The target is a methyltransferase type 11 domain-containing protein from Longimonas: MSYRDYVLRTLASVPVDRYVLVLGCTDGRYTAPLLRLGFPVHACSADAEAVHATRSAIANLMEDPSEATECVQPCVPALDDYPDSVFDWVVAPHLNTYADTTPDIAFDAVQRVLKPGGWAVLGLDPSAVPVPDDEPRWPTTQEALIAWGQRHHLAEAASRTEESGPDASNGHLHQLFRRER

The starting design is a 74-residue minibinder: MSEEEKRKAFKKLVKNMIKAFKKDLVDKEEREEFVEELDEVINEELSEAVDVIIVALYSGRDPEHIIKILEQYL

A model of the two together, with the target as the first chain:
């Protein structure tokens, strides 16, 4: 199963009235399917081209252009424009590339914008970009990813889909979390 | 199978799924058969649609909601 299919399947049994943030919208590959499934979705990225591509990808799902613009917005790493505890779900399959950011900022932003008891599916792209020695590096193991989540009050959770395989994640490191506090 | 043949097979499969759900004839085994048929016709053009439909088939949503999702692809 593809990485997108795995990510989307984690929301398969979720009631469609749950508010979903797609953090790192790339080209609408998560935003459009979630909208078609009936979820209320907000999407964002620090990459203006990703915002534009995502707006274009969902335009035919909207009654007018202002809905696509409101649905997909530029963001900063800390997500300062969003209130605390507003989303039921965060879908961030590319958590390390939605902006030029650090793990501390990104995990804190995810935890802050989630409602208590809310869920996050967080994934990481492989990165070759050097990180200064005095800055935390993005996790490269499942245990480190889980530890980063726990540091930010995001508890390891088991996906309701048990299907996974080499092709499902395509080598992407990913974990389902729940906000505990 | 050519891209055009896959597109035609996909549309026919969507219509068959809608018909089956309207008759309330879809149990777990039938859903798994539909997923196998979707995997046979999937390509880059159809990948998003197939992903949405597969998620809908495993969602536990009532048949009326699944039919509404499927009808987006007619």

The site combines nonpolar target residues (L8, A12, V16, P33 and L37) with the arginines R4, R9 and R36. The binder meets it with helix 3, helix 4 and the loop between them. All structures and binding effects here are computed rather than measured, and may be mistaken.

## Candidate 1: S47E

Binder S47, on helix 3, hydrogen-bonds to target R4. The S47E form is predicted to grip the target about as tightly as the start. E47 only grazes R4, while binder E48 gains a salt bridge to it, so one polar contact may offset another. The edit is not kept.

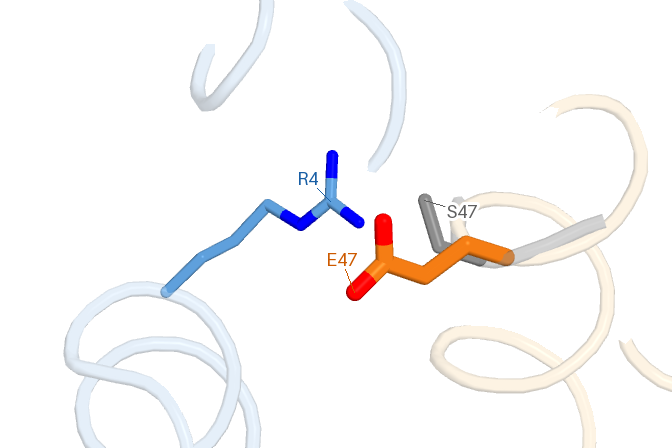
S47E beside target R4, with the old side chain gray, the new one orange and the target blue. Throughout, dashed lines are the polar contacts of just the one model drawn; some don't hold up in repeat predictions, and the text doesn't count them.

## Candidate 2: S59E and H65D

Binder loop residue S59 brushes target A12 and S13, and H65 on helix 4 rests against target V16. With both edits present, the binder's hold is expected to loosen sharply. No reliable bound arrangement emerges. Carboxylates may be costly beside this largely nonpolar surface, and neither is kept.

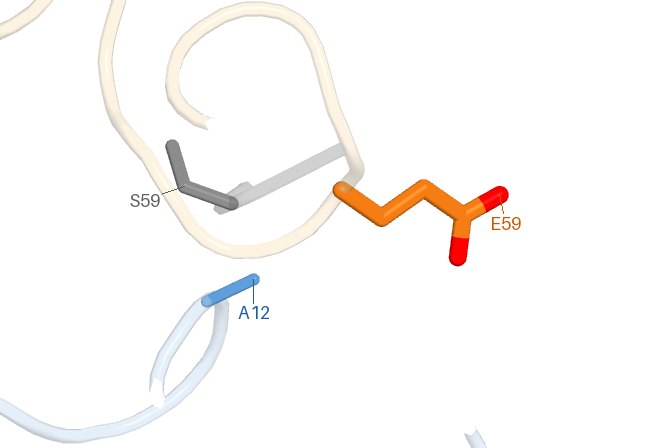
S59E beside target A12.

## Candidate 3: R61Y

Binder loop residue R61 lies against target L37 and hydrogen-bonds to its backbone. On this prediction, R61Y would make binding stronger. Y61 trades those contacts for packing against target V16, and an aromatic ring probably suits this nonpolar patch better than a charge does. This becomes the running best.

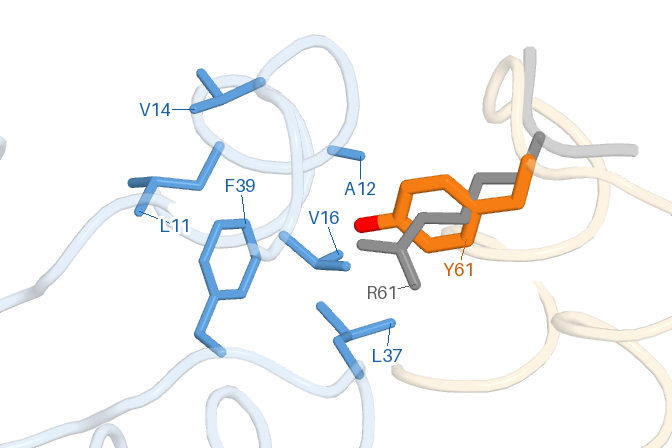
R61Y among target A12, V16, L37 and F39.

## Candidate 4: E48Y and I69M

Binder E48 on helix 3 touches target P33, and I69 on helix 4 touches target L37. The variant's predicted affinity falls steeply, and it cannot be placed with confidence. Either replacement could disturb a close fit, and both are dropped.

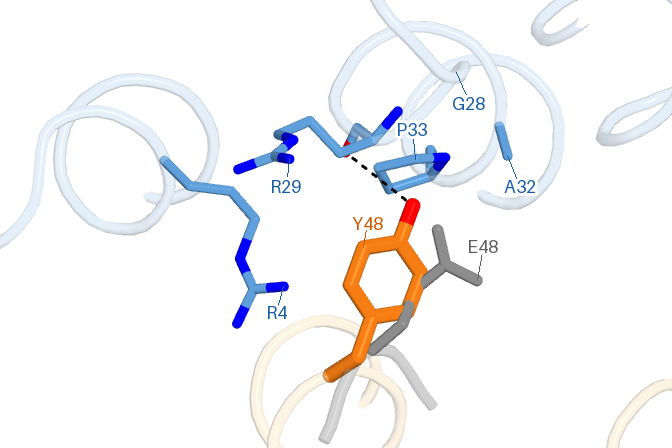
E48Y near target R4, A32 and P33.

## Candidate 5: I69V and Y73F

On binder helix 4, I69 meets target L37 and Y73 meets target R36. Evaluated together, I69V and Y73F give a looser predicted binder than the running best. F73 still meets R36, but V69 scarcely reaches R36 or L37, and binder E48 loses target P33. Thinner packing may explain the loss, and neither edit stays.

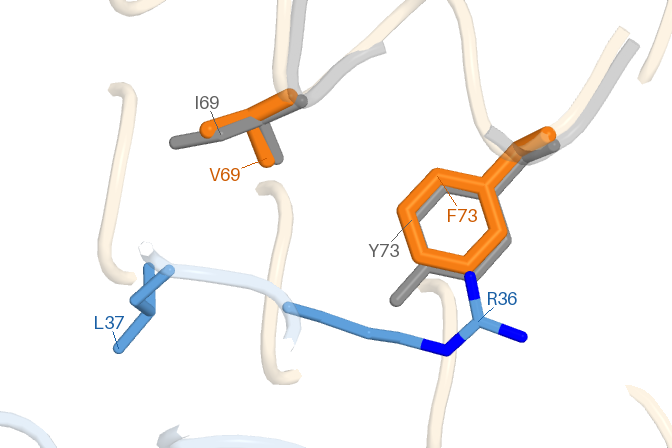
I69V and Y73F beside target R36 and L37.

## Candidate 6: Y61M

Binder Y61 sits against target V16. The bottom line on Y61M is much poorer predicted binding. M61 only skims target V16 and L37, and binder V52 loses target R36, although binder E48 gains a salt bridge to that arginine. Being nonpolar seems insufficient here without the ring's shape, and tyrosine stays.

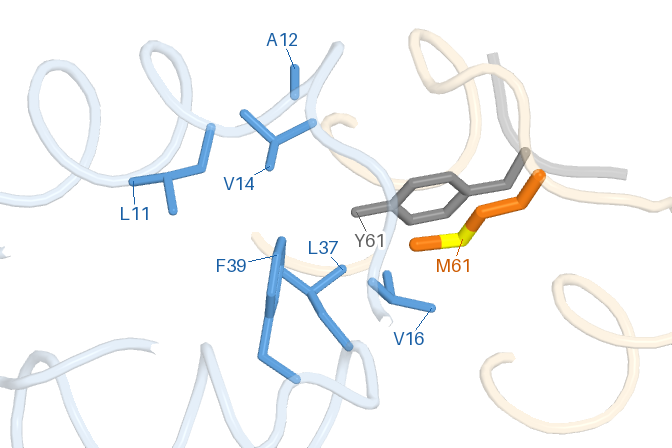
Y61M among target A12, V16, L37 and F39.

## Candidate 7: K22M and S59E

Binder K22, on helix 1, has no lasting target contact, while S59 brushes target A12. The edited form is predicted to grip far less tightly, with no dependable placement, and is set aside. S59E is shared with candidate 2, which casts suspicion on it without isolating it.

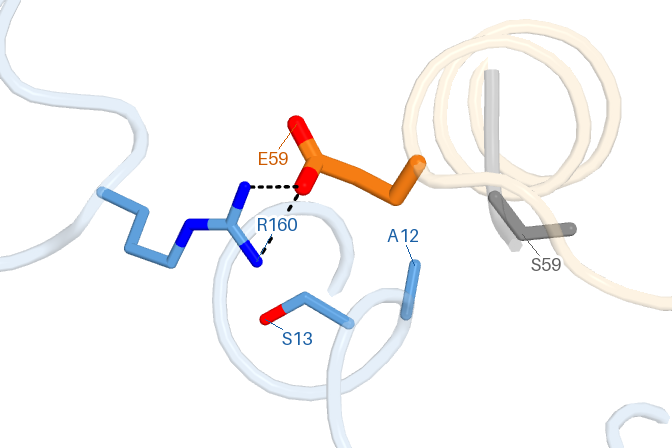
S59E near target A12, S13 and R160.

## Candidate 8: H65M

In the running best, binder H65 touches target V16 and hydrogen-bonds to the backbone of target L37. With H65M present, the modelled hold loosens. M65 keeps the V16 contact but cannot donate that bond, which apparently outweighs the contacts gained by binder S47, D51 and Y58. Histidine stays.

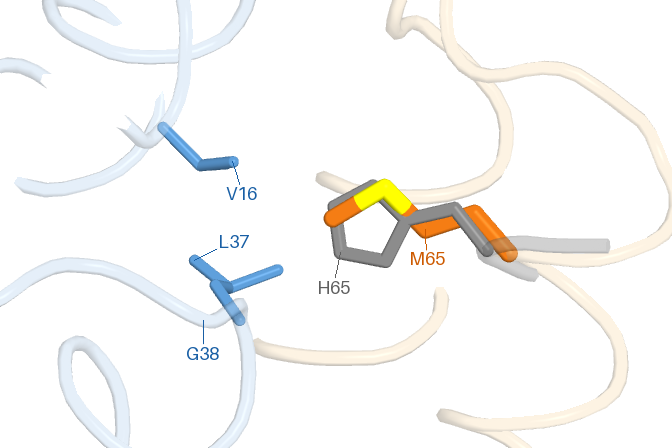
H65M beside target V16, L37 and G38.

## Candidate 9: S59D and Y61D

In the binder's loop, S59 grazes target A12 and Y61 leans on target V16. On this prediction, the two aspartates would make binding much weaker. No trustworthy complex forms, plausibly because the ring is gone and charges face nonpolar residues. Both edits are dropped.

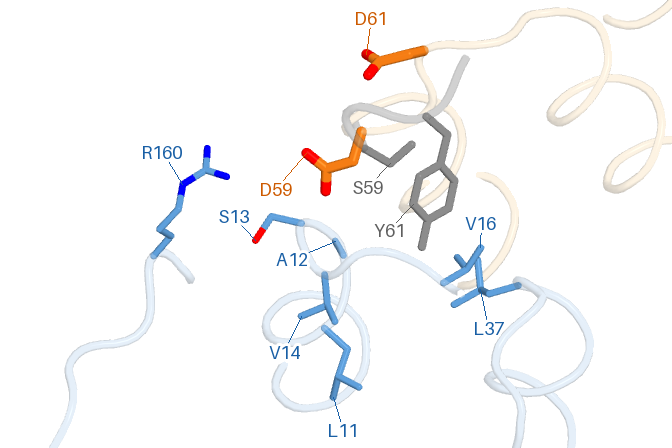
Y61D and S59D near target A12, S13, V16 and L37.

## Candidate 10: E30R and S47E

Binder E30, on helix 2, makes no regular target contact, and S47 hydrogen-bonds to target R4. The variant's computed affinity increases, making it the running best. Binder R30 makes no regular contact either, and E47 hardly reaches R4, so the contacts do not explain the gain. S47E alone is neutral in the starting design, which hints at a role for E30R or the combination.

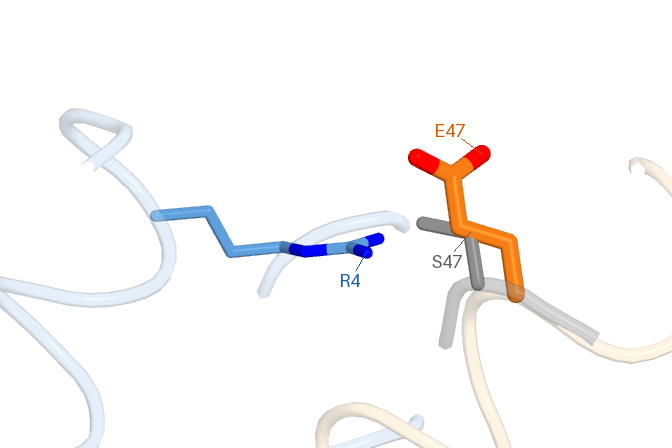
S47E beside target R4.

## Candidate 11: I69A and Q72G

Binder I69 touches target L37, while Q72 lies against target R36 and hydrogen-bonds to its backbone. This pair yields a far looser predicted binder than the running best, with no credible docked position. Both edits remove contacting atoms, and glycine may also destabilize helix 4. Neither is kept.

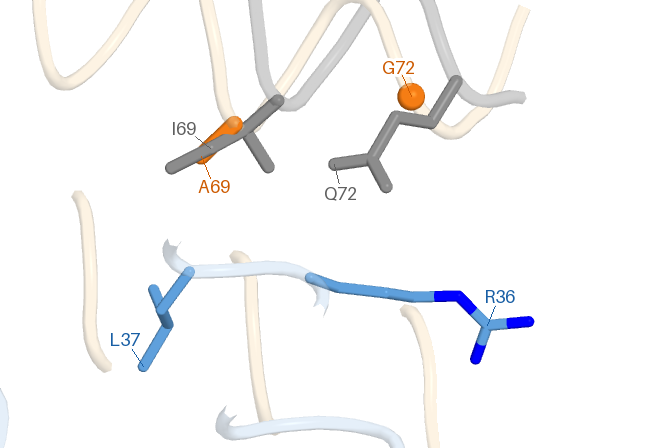
I69A and Q72G beside target R36 and L37.

## Candidate 12: V52F and Y73D

Binder V52, on helix 3, nestles among target P33, R36 and L37, and Y73 also meets R36. The bottom line is much poorer predicted binding, and the complex is too uncertain to read. Phenylalanine may crowd the valine's space, while aspartate removes a ring from beside the arginine. The pair is discarded.

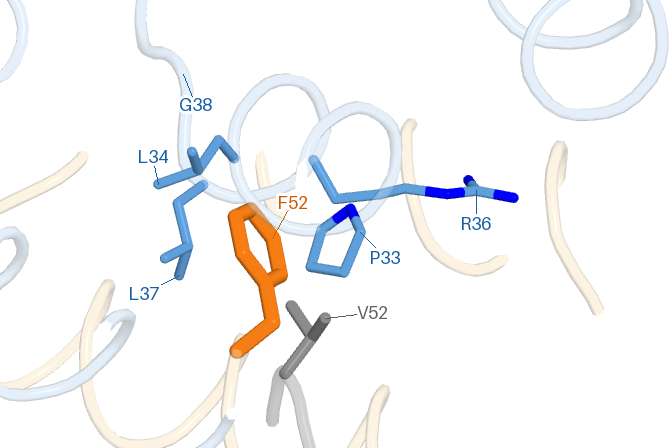
V52F, laid onto the earlier design's pose, near target P33, R36 and L37.

## Candidate 13: E48D and V55I

On binder helix 3, E48 touches target P33, and V55 touches target L8, R9 and L37. The edited form is predicted to grip less tightly. D48 exchanges P33 for a salt bridge with target R4, and I55 loses R9. The bridge seemingly cannot repay the lost packing, and neither edit is kept.

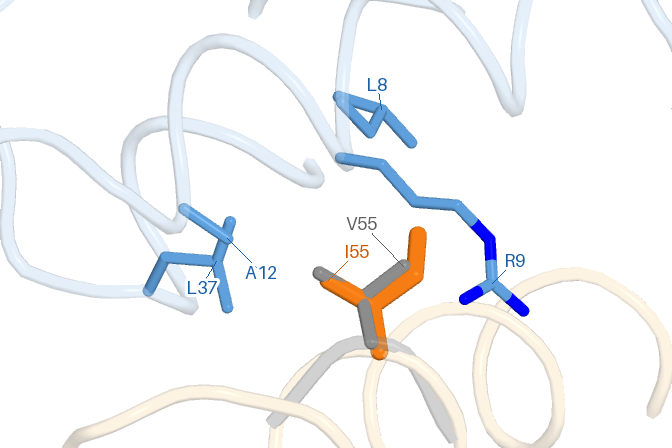
V55I among target L8, R9, A12 and L37.

## Candidate 14: F34Y

Binder F34, on helix 2, has no consistent target contact. With F34Y present, the hold is expected to stay about the same. Y34 likewise stays off the interface. Binder E47, V55 and Y58 gain contacts while Y61 loses one with target A12, apparently to little net effect. The running best is unchanged.

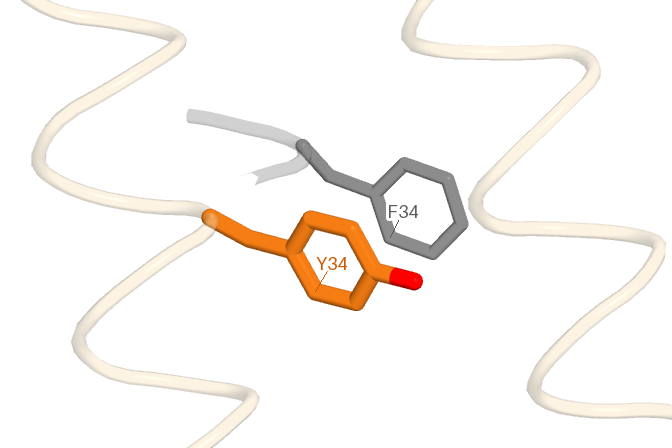
F34Y, with no target residue close enough to draw.

## Candidate 15: Y61D and I69V

Binder Y61 now rests on target A12 and V16, and I69 on target L37. On this prediction, the pair would make binding far weaker. D61 merely brushes V16, and V69 brushes target R36 and L37, although binder V55 gains A12. Lost nonpolar packing at both positions is the likely cause, and both edits are dropped.

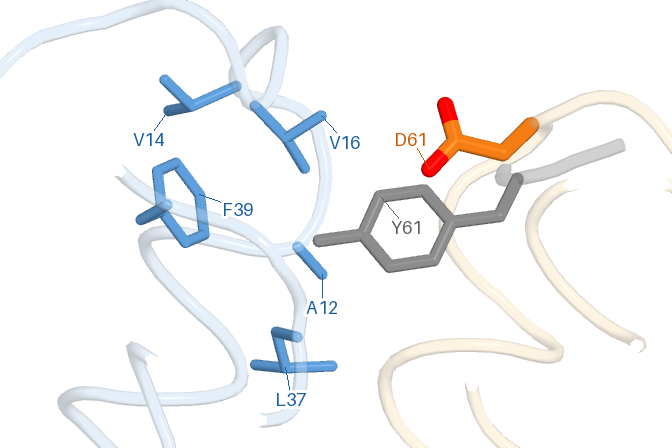
Y61D near target A12, V16 and L37.

## Candidate 16: S59E and Y61D

Binder S59 lightly touches target A12, and Y61 covers target A12 and V16. The variant's predicted affinity drops greatly, leaving no reliable bound structure. As in candidate 9, an acidic loop without its ring seems ill suited to this patch. The running best stands.

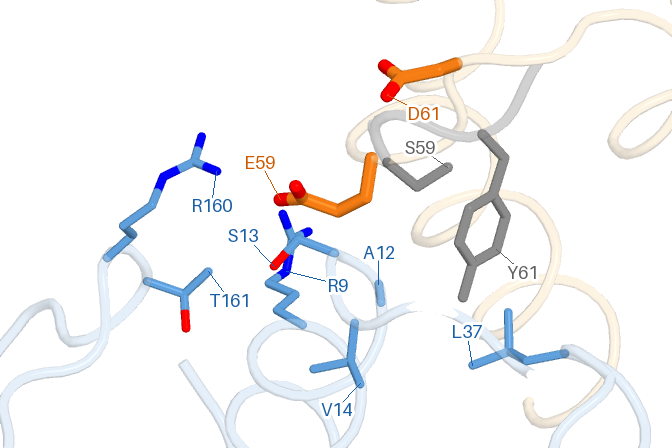
Y61D and S59E near target R9, A12, S13 and L37.

## Candidate 17: L25E and Y58L

Neither binder L25, in a loop, nor Y58, on helix 3, keeps a stable target contact in the running best. Together, L25E and Y58L give a tighter predicted binder, and both are carried forward. E25 stays off the interface, while L58 settles against target R9. Binder E47 gains a salt bridge to target R4, D51 meets target D5, and V55 takes over target A12 from Y61. Leucine may seat helix 3 better, though neither edit is tested alone.

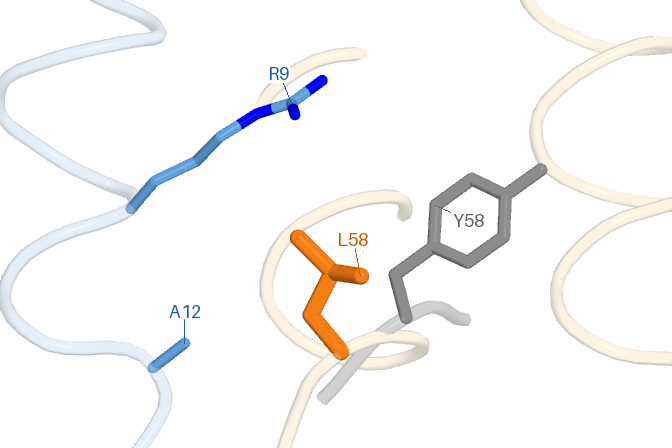
Y58L beside target R9 and A12.

## Candidate 18: V52Y and L58W

Binder V52 contacts target P33, R36 and L37, and L58 contacts target R9. The bottom line on these edits is far poorer predicted binding, with no convincing placement. As in candidate 12, a ring at position 52 may be too bulky, though tryptophan could also interfere. Neither is kept.

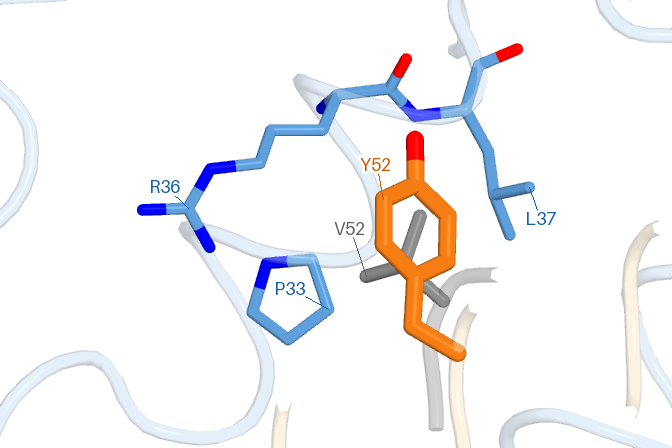
V52Y near target P33, R36 and L37.

## What the predictions favor

The best design overall is candidate 17, which carries L25E, E30R, S47E, Y58L and R61Y. It is predicted to bind far better than the start, with a confidently modelled interface.

Its sequence is: MSEEEKRKAFKKLVKNMIKAFKKDEVDKERREEFVEELDEVINEELEEAVDVIIVALLSGYDPEHIIKILEQYL

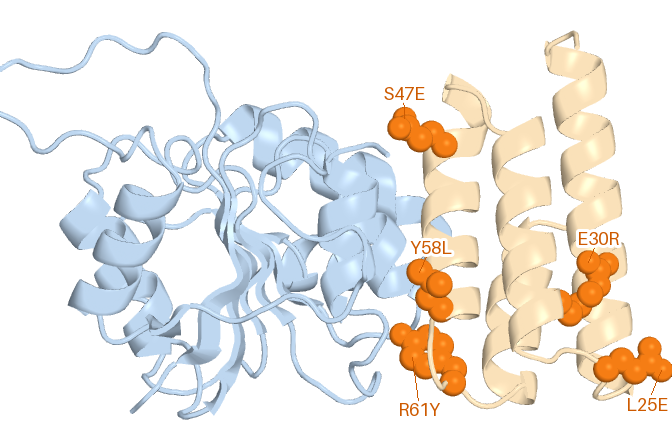
The final complex, with the target pale blue, the binder pale orange and side chains that differ from the start as orange spheres.

The predictions favor a compact, branched nonpolar core: binder V52, V55 and I69 around target L37, with L58 against target R9. Binder position 61 does best with tyrosine against target V16, the only gain traced to a single edit. Histidine at binder position 65 adds packing and a hydrogen bond to the target backbone.

Around that core, the favored design offers acidic E47, E48 and D51 to target R4, although S47E alone brings no predicted gain. Binder Q72 and Y73 meet target R36 with hydrogen bonds and a ring, respectively.

The predictions disfavor methionine in place of binder Y61 or H65. On evidence from paired edits only, they also disfavor acids at binder positions 59, 61 and 65, aromatic bulk at 52, and trimmed side chains at 69, 72 and 73.